An arginine on one helix stood out at this site, because the starting antibody Fv reached it with acidic side chains from both VH and VL. It belonged to the target, a BolA/IbaG family iron-sulfur metabolism protein from Buchnera aphidicola. All structures and outcomes described here were computed, and none was measured.

Target sequence: MKKIIKSLLLKAIPLKKVYIKGDDYHLIIIAIGKIFINKNERERQQKIYSPLKTLILSNKIHALTIETYSPKEWEEYEKKNKI

Starting design: VH: QVQLVQSGAEVKKPGSSVKVSCKASGYSIIRSEMHWVRQAPGQGLEWIGYIKPVKGKIEYNQKFKDKATITADESTNTAYMELSSLRSEDTAVYYCARLSFYSSYWGQGTLVTVSS VL: DIQMTQSPSTLSASVGDRVTITCSASSSVTFLHWYQQKPGKAPKLLIYTASNLASGVPARFSGSGSGTEFTLTISSLQPDDFATYYCHQDNSAPYTFGQGTKVEVK

Modelled complex:
């Protein structure tokens, strides 16, 4: 499941990085890319959900969390959370 | 599986404050938006604000910015909304909601009654 | 602030009727949603982004429109559909609701 989602997203959208966490009950997608610059949260979520809609619906995912970052936002997040 | 369970009804006097809780299960509140919406008796729905903890984002409807304080506690997976300086006009059912682009999950609502 | 105005405010209908509710926004919105609410219950999402049916919602519900004008249609009203309906935008804060449309038995 996770590899299929990652492949679909990277083929459909020019993303810098994608992380997939969780399981079939609660799936967490973390997407980083310049395509999110100057986009509101709903526009960002639409860009991630649209290519996955059929897969999500046919596999009946119980909860989906979509978290998006521009590259600058991701750098700030990483600094705050210290890897 | 996503479920939001709110604290029980409250009866308050004018000038006091109340803190409504919203405990989430089936997901982590830290990575999602938690919204608060009120409904006065016989009235429509009115958006209060939201919190998205992972982004450090809290946003209020201007009407409520001096009335409501929204917080979240990761360790208990619970969101809170505190209402201060209560007046009779604040009597309403208060909902928490996990809202996303394509889905919504709502708590059962918390009636706050403000009367002297 | 984006104002959302619904029409009509109250609608009397019978089982089997086609019901149409409109929502007008004071400026253009992309993210326009429709909710159903029954007395004593939380709202339930019916339609997201103007025309997409939410999970578990019967096919008799549909949405259309773009820009500033949007429509919710119930093709054949069922007993379960007597409720209040709200349009909602989360395009820009404050995220506003229409004033509601009560669909009641004729």
């Amino acid at each position: 499941m996770k590899k299929i989602i990652k492949s679909l997203l990277l083929k459909a959208i020019p993303l810098k990085k994608v992380y997939i966490k969780g399981d079939d009950y609660h799936l967490i997608i973390i997407a980083i890319g310049k395509i999110f610059i100057n986009k509101n949260e709903r526009e960002r979520q639409q860009k991630i959900y649209s290519p996955l809609k059929t897969l999500i619906l046919s596999n009946k995912i119980h909860a989906l969390t979509i978290e998006t970052y521009s590259p600058k936002e991701w750098e700030e997040y990483e600094k705050k959370n210290k890897i | 599986q996503v479920q939001l369970v709110q604290s029980g009804a409250e009866v308050k006097k004018p000038g006091s404050s109340v803190k409504v809780s919203c405990k989430a299960s089936g997901y982590s509140i830290i990575r999602s938006e938690m919204h608060w919406v009120r409904q006065a008796p016989g009235q429509g729905l009115e958006w209060i604000g939201y919190i998205k903890p992972v982004k450090g984002k809290i946003e209020y409807n201007q009407k409520f910015k001096d009335k409501a304080t929204i917080t979240a506690d990761e360790s208990t997976n619970t969101a809170y909304m505190e209402l201060s300086s209560l007046r009779s006009e604040d009597t309403a059912v208060y909902y928490c909601a996990r809202l996303s682009f394509y889905s919504s999950y709502w708590g059962q609502g918390t009636l706050v009654t403000v009367s002297s | 602030d984006i104002q959302m105005t619904q029409s009509p405010s109250t609608l009397s209908a019978s089982v089997g009727d086609r019901v149409t509710i409109t929502c007008s926004a004071s400026s253009s919105v992309t993210f326009l949603h429709w909710y159903q609410q029954k007395p004593g219950k939380a709202p339930k999402l019916l339609i997201y982004t103007a025309s997409n049916l939410a999970s578990g919602v019967p096919a008799r519900f549909s949405g259309s429109g773009s820009g500033t004008e949007f429509t919710l249609t119930i093709s054949s009203l069922q007993p379960d559909d007597f409720a209040t309906y709200y349009c909602h935008q989360d395009n820009s804060a404050p995220y506003t609701f229409g004033q509601g449309t009560k669909v009641e038995v004729k």

Numbering runs sequentially along each chain, and binder residues carry the prefix VH or VL. That arginine, target R42, formed salt bridges with VH E33 and VL D90. The site also took in helical Q45, Q46 and Y49 and a strand bearing L64, T65 and E67. Each mutant was built on, and compared with, the best design so far, called the template.

## Mutant 1: VH K52Y

With VH K52Y, the binder ranked above the starting template in predicted binding. This CDR-H2 lysine had formed a salt bridge with target E41, and the tyrosine rested against the same glutamate. VH R31 lost its packing against target E67, and VH Y105 its hydrogen bond to the target H62 backbone. These contacts do not explain the gain, although a neutral residue may sit more comfortably beside the positive VH K55. The edit was carried forward.

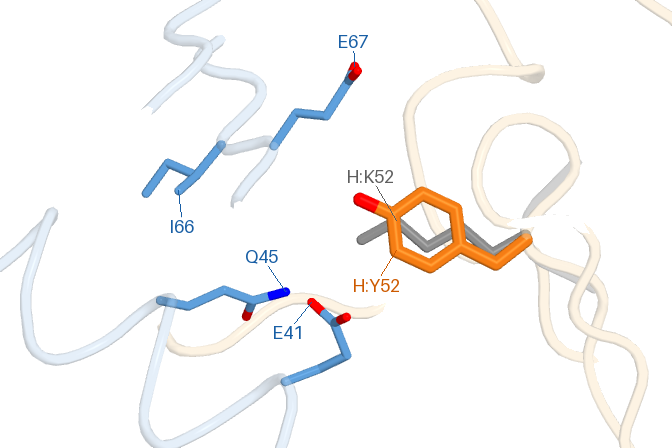
VH K52Y, with the old side chain in gray, the new one in orange, and target E41, Q45, I66 and E67 in blue. Each close-up shows one of several predicted models, with close polar atoms joined by dashes; the text goes by what most predictions agree on, which may be fewer bonds.

## Mutant 2: VH R31Y and VL F31D

The mutant with VH R31Y and VL F31D seemed, in the model, to bind far less strongly than the template. In CDR-H1, the arginine had paired with target E67 and lain against I28. In CDR-L1, the phenylalanine had covered target R42, E43 and Q46. The mutant could not be placed reliably on the target, so its contacts were unknown. Losing a salt bridge or putting an acid near E43 could each be costly, but the pair could not separate them.

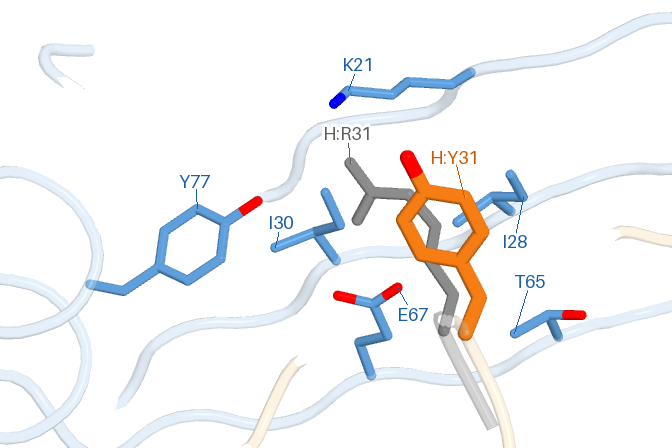
VH R31Y with target K21, I28, I30, T65, E67 and Y77.

## Mutant 3: VL F31W

For VL F31W, predicted binding was lower. Tryptophan lay against target R42, E43 and Q46, just as phenylalanine had, while VH V54 lost touch with target Y77. The larger ring found no new partner and may have nudged the Fv out of its preferred seat.

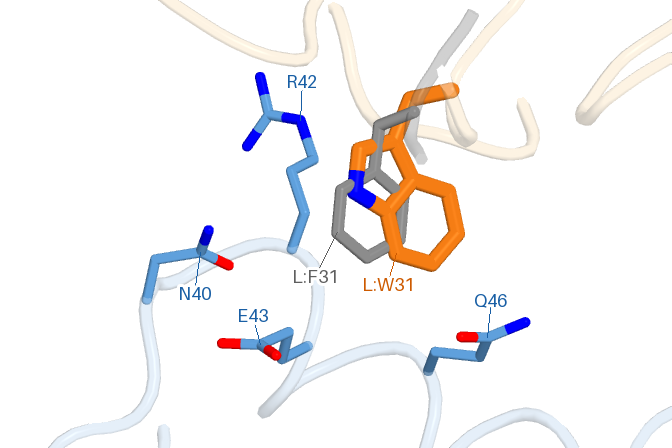
VL F31W with target N40, R42, E43 and Q46.

## Mutant 4: VL Y48K

When VL Y48K was applied, computed binding went down sharply. In the template, this framework tyrosine leaned on target Y49. Lysine made no lasting contact with the target, and VH R31 also came away from target I28. The edit probably gave up useful aromatic packing, and a positive charge may be unwelcome near target K53.

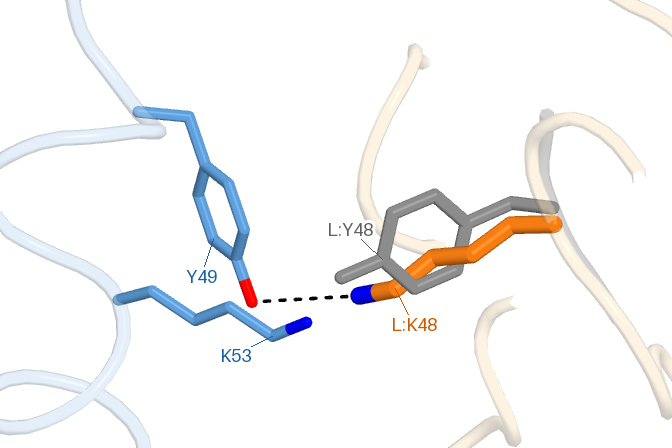
VL Y48K with target Y49 and K53.

## Mutant 5: VH Y52Q

The modelled interface after VH Y52Q was plausibly as stable as before. Glutamine gave up the tyrosine's contact with target E41 and only grazed E67. The ring therefore seemed dispensable, and the earlier gain may have come mainly from removing the lysine. The template kept its tyrosine.

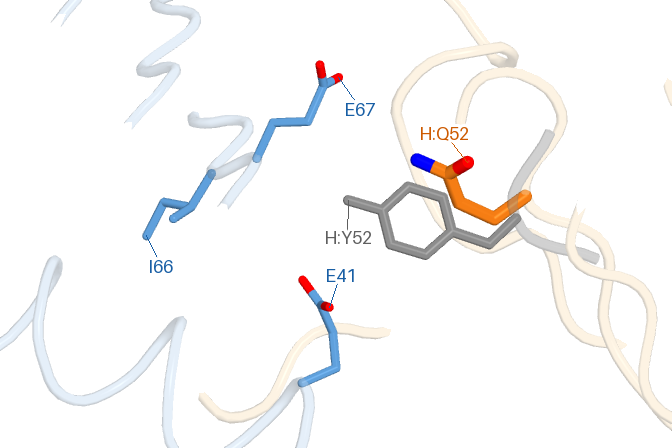
VH Y52Q with target E41, I66 and E67.

## Mutant 6: VH Y102I

With VH Y102I, the binder ranked far below the template in predicted binding. This CDR-H3 tyrosine had nestled against target Y49 and L64 and hydrogen-bonded to the L64 backbone, linking helix and strand. With isoleucine, the model found no dependable binding arrangement. Hydrophobicity alone was apparently insufficient, perhaps because a short, branched side chain lacks the ring's reach.

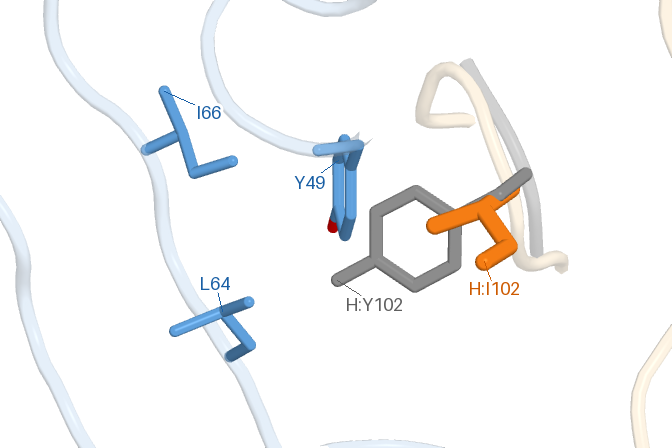
VH Y102I with target Y49, L64 and I66.

## Mutant 7: VH Y102N

The VH Y102N mutant appeared in the prediction to bind far less strongly than the template. Asparagine merely brushed target Y49 and kept neither the packing nor the hydrogen bond at L64. VL F31 also lost its contact with target Q46. A small polar residue thus did not replace tyrosine either, suggesting that this spot needs a large ring.

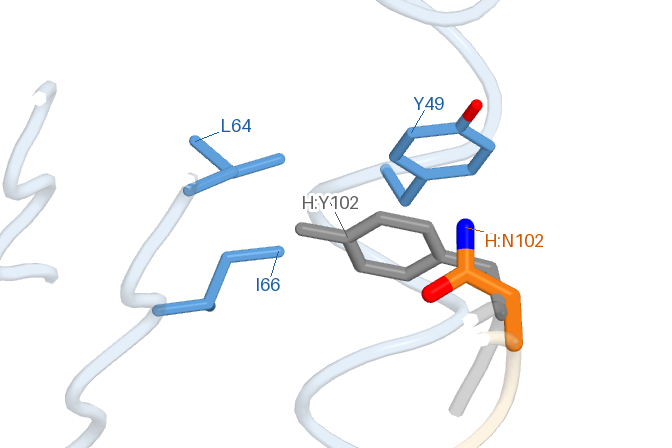
VH Y102N with target Y49, L64 and I66.

## Mutant 8: VH L99D

For VH L99D, predicted binding held steady. The CDR-H3 leucine had only skimmed target R42, whereas aspartate formed a salt bridge with it. Since R42 already had acidic partners, another may have offered too little to repay the cost of stripping water from a charge. The edit was not kept.

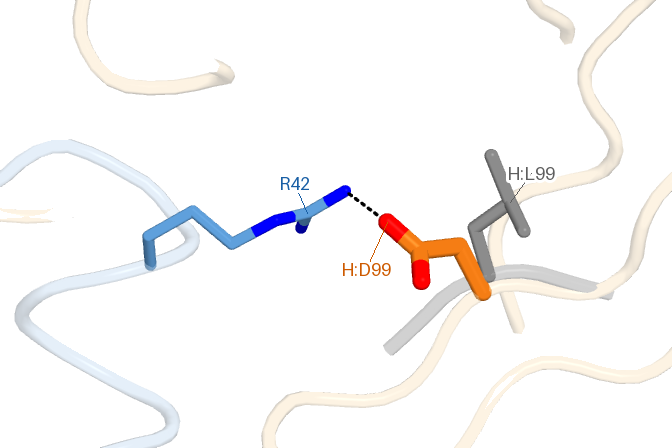
VH L99D with target R42.

## Mutant 9: VH Y27G

When VH Y27G was applied, computed binding stayed about flat. The CDR-H1 tyrosine had rested on target H26, which glycine scarcely reached, and VH R98 lost its hydrogen bond to the target L64 backbone. Neither contact seemed essential, a reminder that an aromatic residue can touch the target without contributing much. The template stayed as it was.

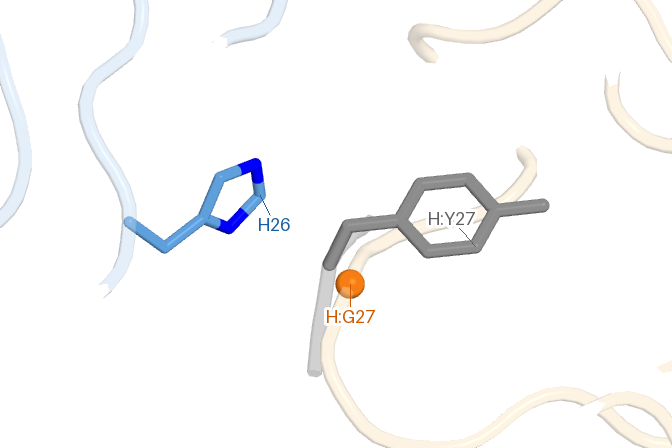
VH Y27G with target H26.

## Mutant 10: VH F101I

The modelled interface after VH F101I was plausibly much less stable. Like the original CDR-H3 phenylalanine, isoleucine lay against target Q45, Q46 and Y49 and kept a backbone hydrogen bond to Q45. However, the Fv shifted on the target. VH R31 left target I28 and its salt bridge with E67 for a contact with Y69, while VH E33 picked up target N40 and E41. The flat ring probably helped set the orientation of the whole binder.

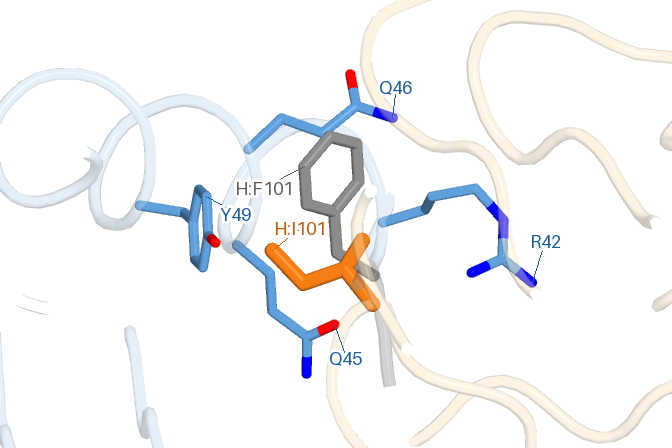
VH F101I with target R42, Q45, Q46 and Y49.

## Mutant 11: VH S28T

With VH S28T, the binder ranked above the template in predicted binding. Serine and threonine at this CDR-H1 position both made only glancing contact with target H26, and VH V54 lost its contact with target Y77. The contacts do not account for the gain, though the branched threonine might steady the loop. The edit joined VH K52Y in the template.

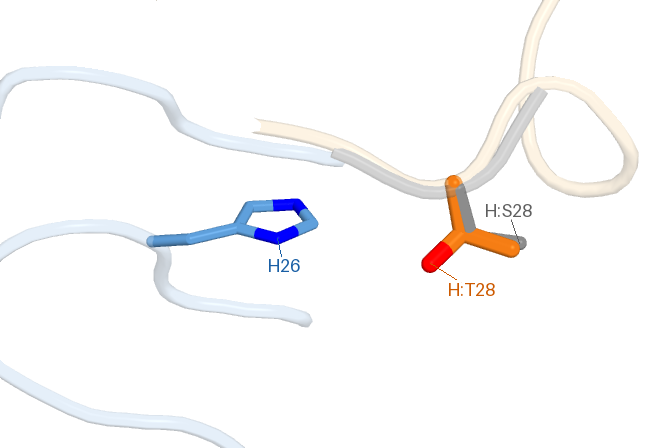
VH S28T with target H26.

## Mutant 12: VH S32N and VH G56E

The mutant with VH S32N and VH G56E seemed, in the model, to bind more strongly than the template. Neither original residue had engaged the target consistently. The CDR-H1 asparagine now lay against target T65 and hydrogen-bonded to it, while VH R98 lost its own bond to T65. The CDR-H2 glutamate lay along target K80 and formed a salt bridge, and VH V54 regained target Y77. Both new side chains suited their partners chemically, but neither could be credited alone. Both were carried forward.

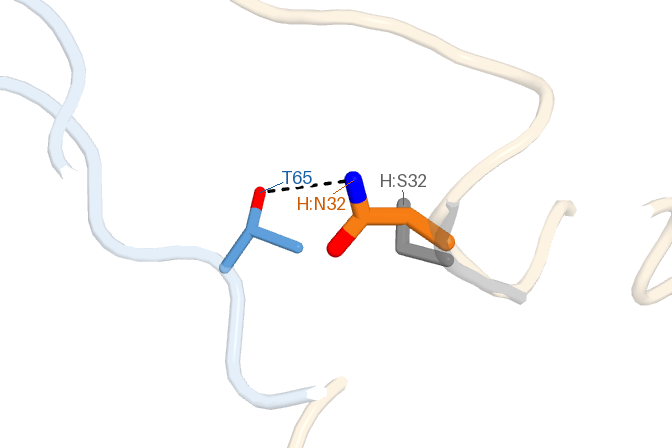
VH S32N with target T65.

## Mutant 13: VH E56W and VH F101Q

For VH E56W with VH F101Q, predicted binding was lower. Tryptophan still touched target K80 but could not form the salt bridge. Glutamine lay against target Q46 and hydrogen-bonded to its backbone, but gave up the phenylalanine's contacts with Q45 and Y49. The lost charge pair, the lost ring or both could explain the decline.

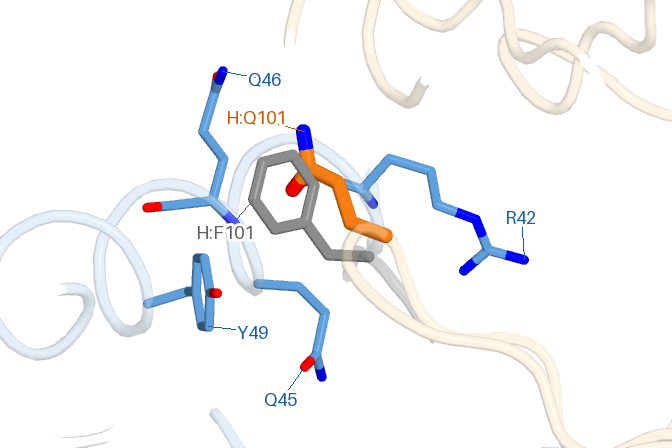
VH F101Q with target R42, Q45, Q46 and Y49.

## Mutant 14: VH R31Y

When VH R31Y was applied alone, computed binding went down sharply. Arginine had formed a salt bridge with target E67 and lain against I28, despite the like charge of target K21 nearby. Tyrosine merely rested on E67, and VH V54 lost its contact with that glutamate. The long, positive side chain was evidently worth any repulsion from K21. This edit may also have been enough to explain mutant 2, leaving the effect of VL F31D unknown.

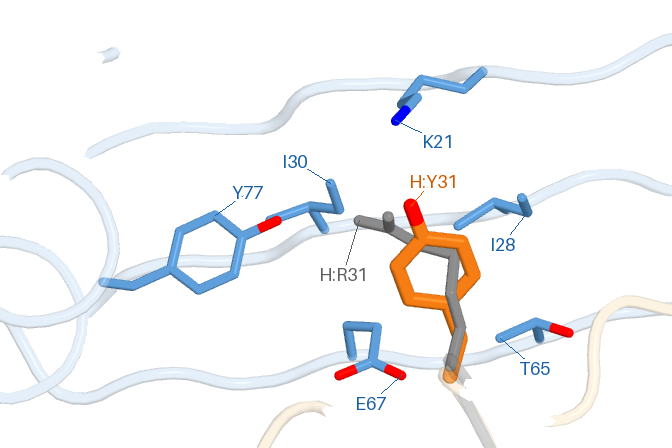
VH R31Y with target K21, I28, I30, T65, E67 and Y77.

## Mutant 15: VH F101W and VL N52T

The modelled interface after VH F101W and VL N52T was plausibly less stable. Tryptophan kept the packing against target Q45, Q46 and Y49, still hydrogen-bonded to Q45, and also reached R42. In CDR-L2, threonine lay against target K53 and hydrogen-bonded to it, where asparagine had made only faint contact in the template. VH Y102 also gained target I66. These richer contacts do not explain the decline, which could not be assigned to either edit.

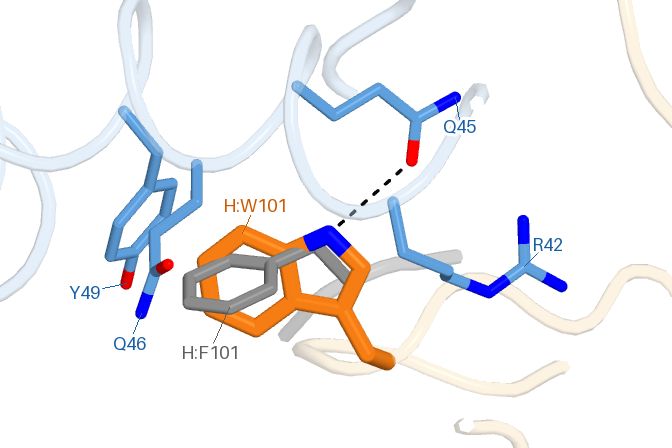
VH F101W with target R42, Q45, Q46 and Y49.

## What the target wants

The best design overall was mutant 12, carrying VH S28T, S32N, K52Y and G56E. Its interface was modelled with confidence, and its predicted binding was far better than that of the starting design.

Final design: VH: QVQLVQSGAEVKKPGSSVKVSCKASGYTIIRNEMHWVRQAPGQGLEWIGYIYPVKEKIEYNQKFKDKATITADESTNTAYMELSSLRSEDTAVYYCARLSFYSSYWGQGTLVTVSS VL: DIQMTQSPSTLSASVGDRVTITCSASSSVTFLHWYQQKPGKAPKLLIYTASNLASGVPARFSGSGSGTEFTLTISSLQPDDFATYYCHQDNSAPYTFGQGTKVEVK

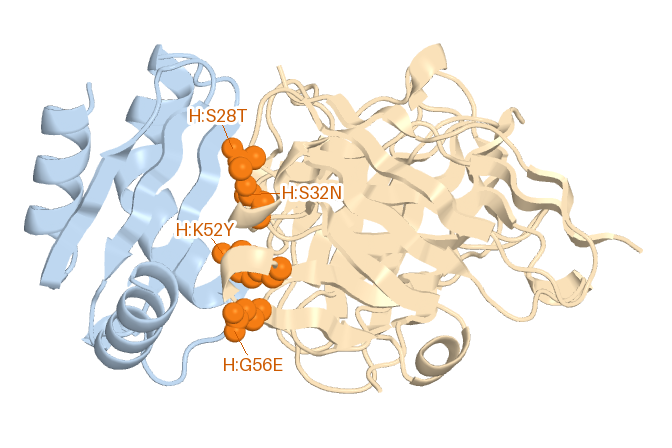
The final complex, with the target in pale blue, the binder in pale orange, and side chains that differ from the start as orange spheres.

The predictions favored aromatic residues around target Y49: phenylalanine at VH 101, tyrosine at VH 102 reaching across to L64, and tyrosine at VL 48. They also favored arginine at VH 31 opposite target E67, and phenylalanine over tryptophan at VL 31. Target R42 kept its salt bridges with VH E33 and VL D90, although neither was edited.

Around this core, the models preferred a neutral tyrosine or glutamine at VH 52 and threonine at VH 28. As a pair, they favored asparagine at VH 32 for target T65 and glutamate at VH 56 for target K80. VH 27 tolerated glycine, and an extra acid at VH 99 brought no clear benefit.

The predictions argued against replacing the rings at VH 101, VH 102 and VL 48 with non-aromatic side chains, and against giving up the charge at VH 31. They also warned against assuming that a larger ring or an added contact improves a design.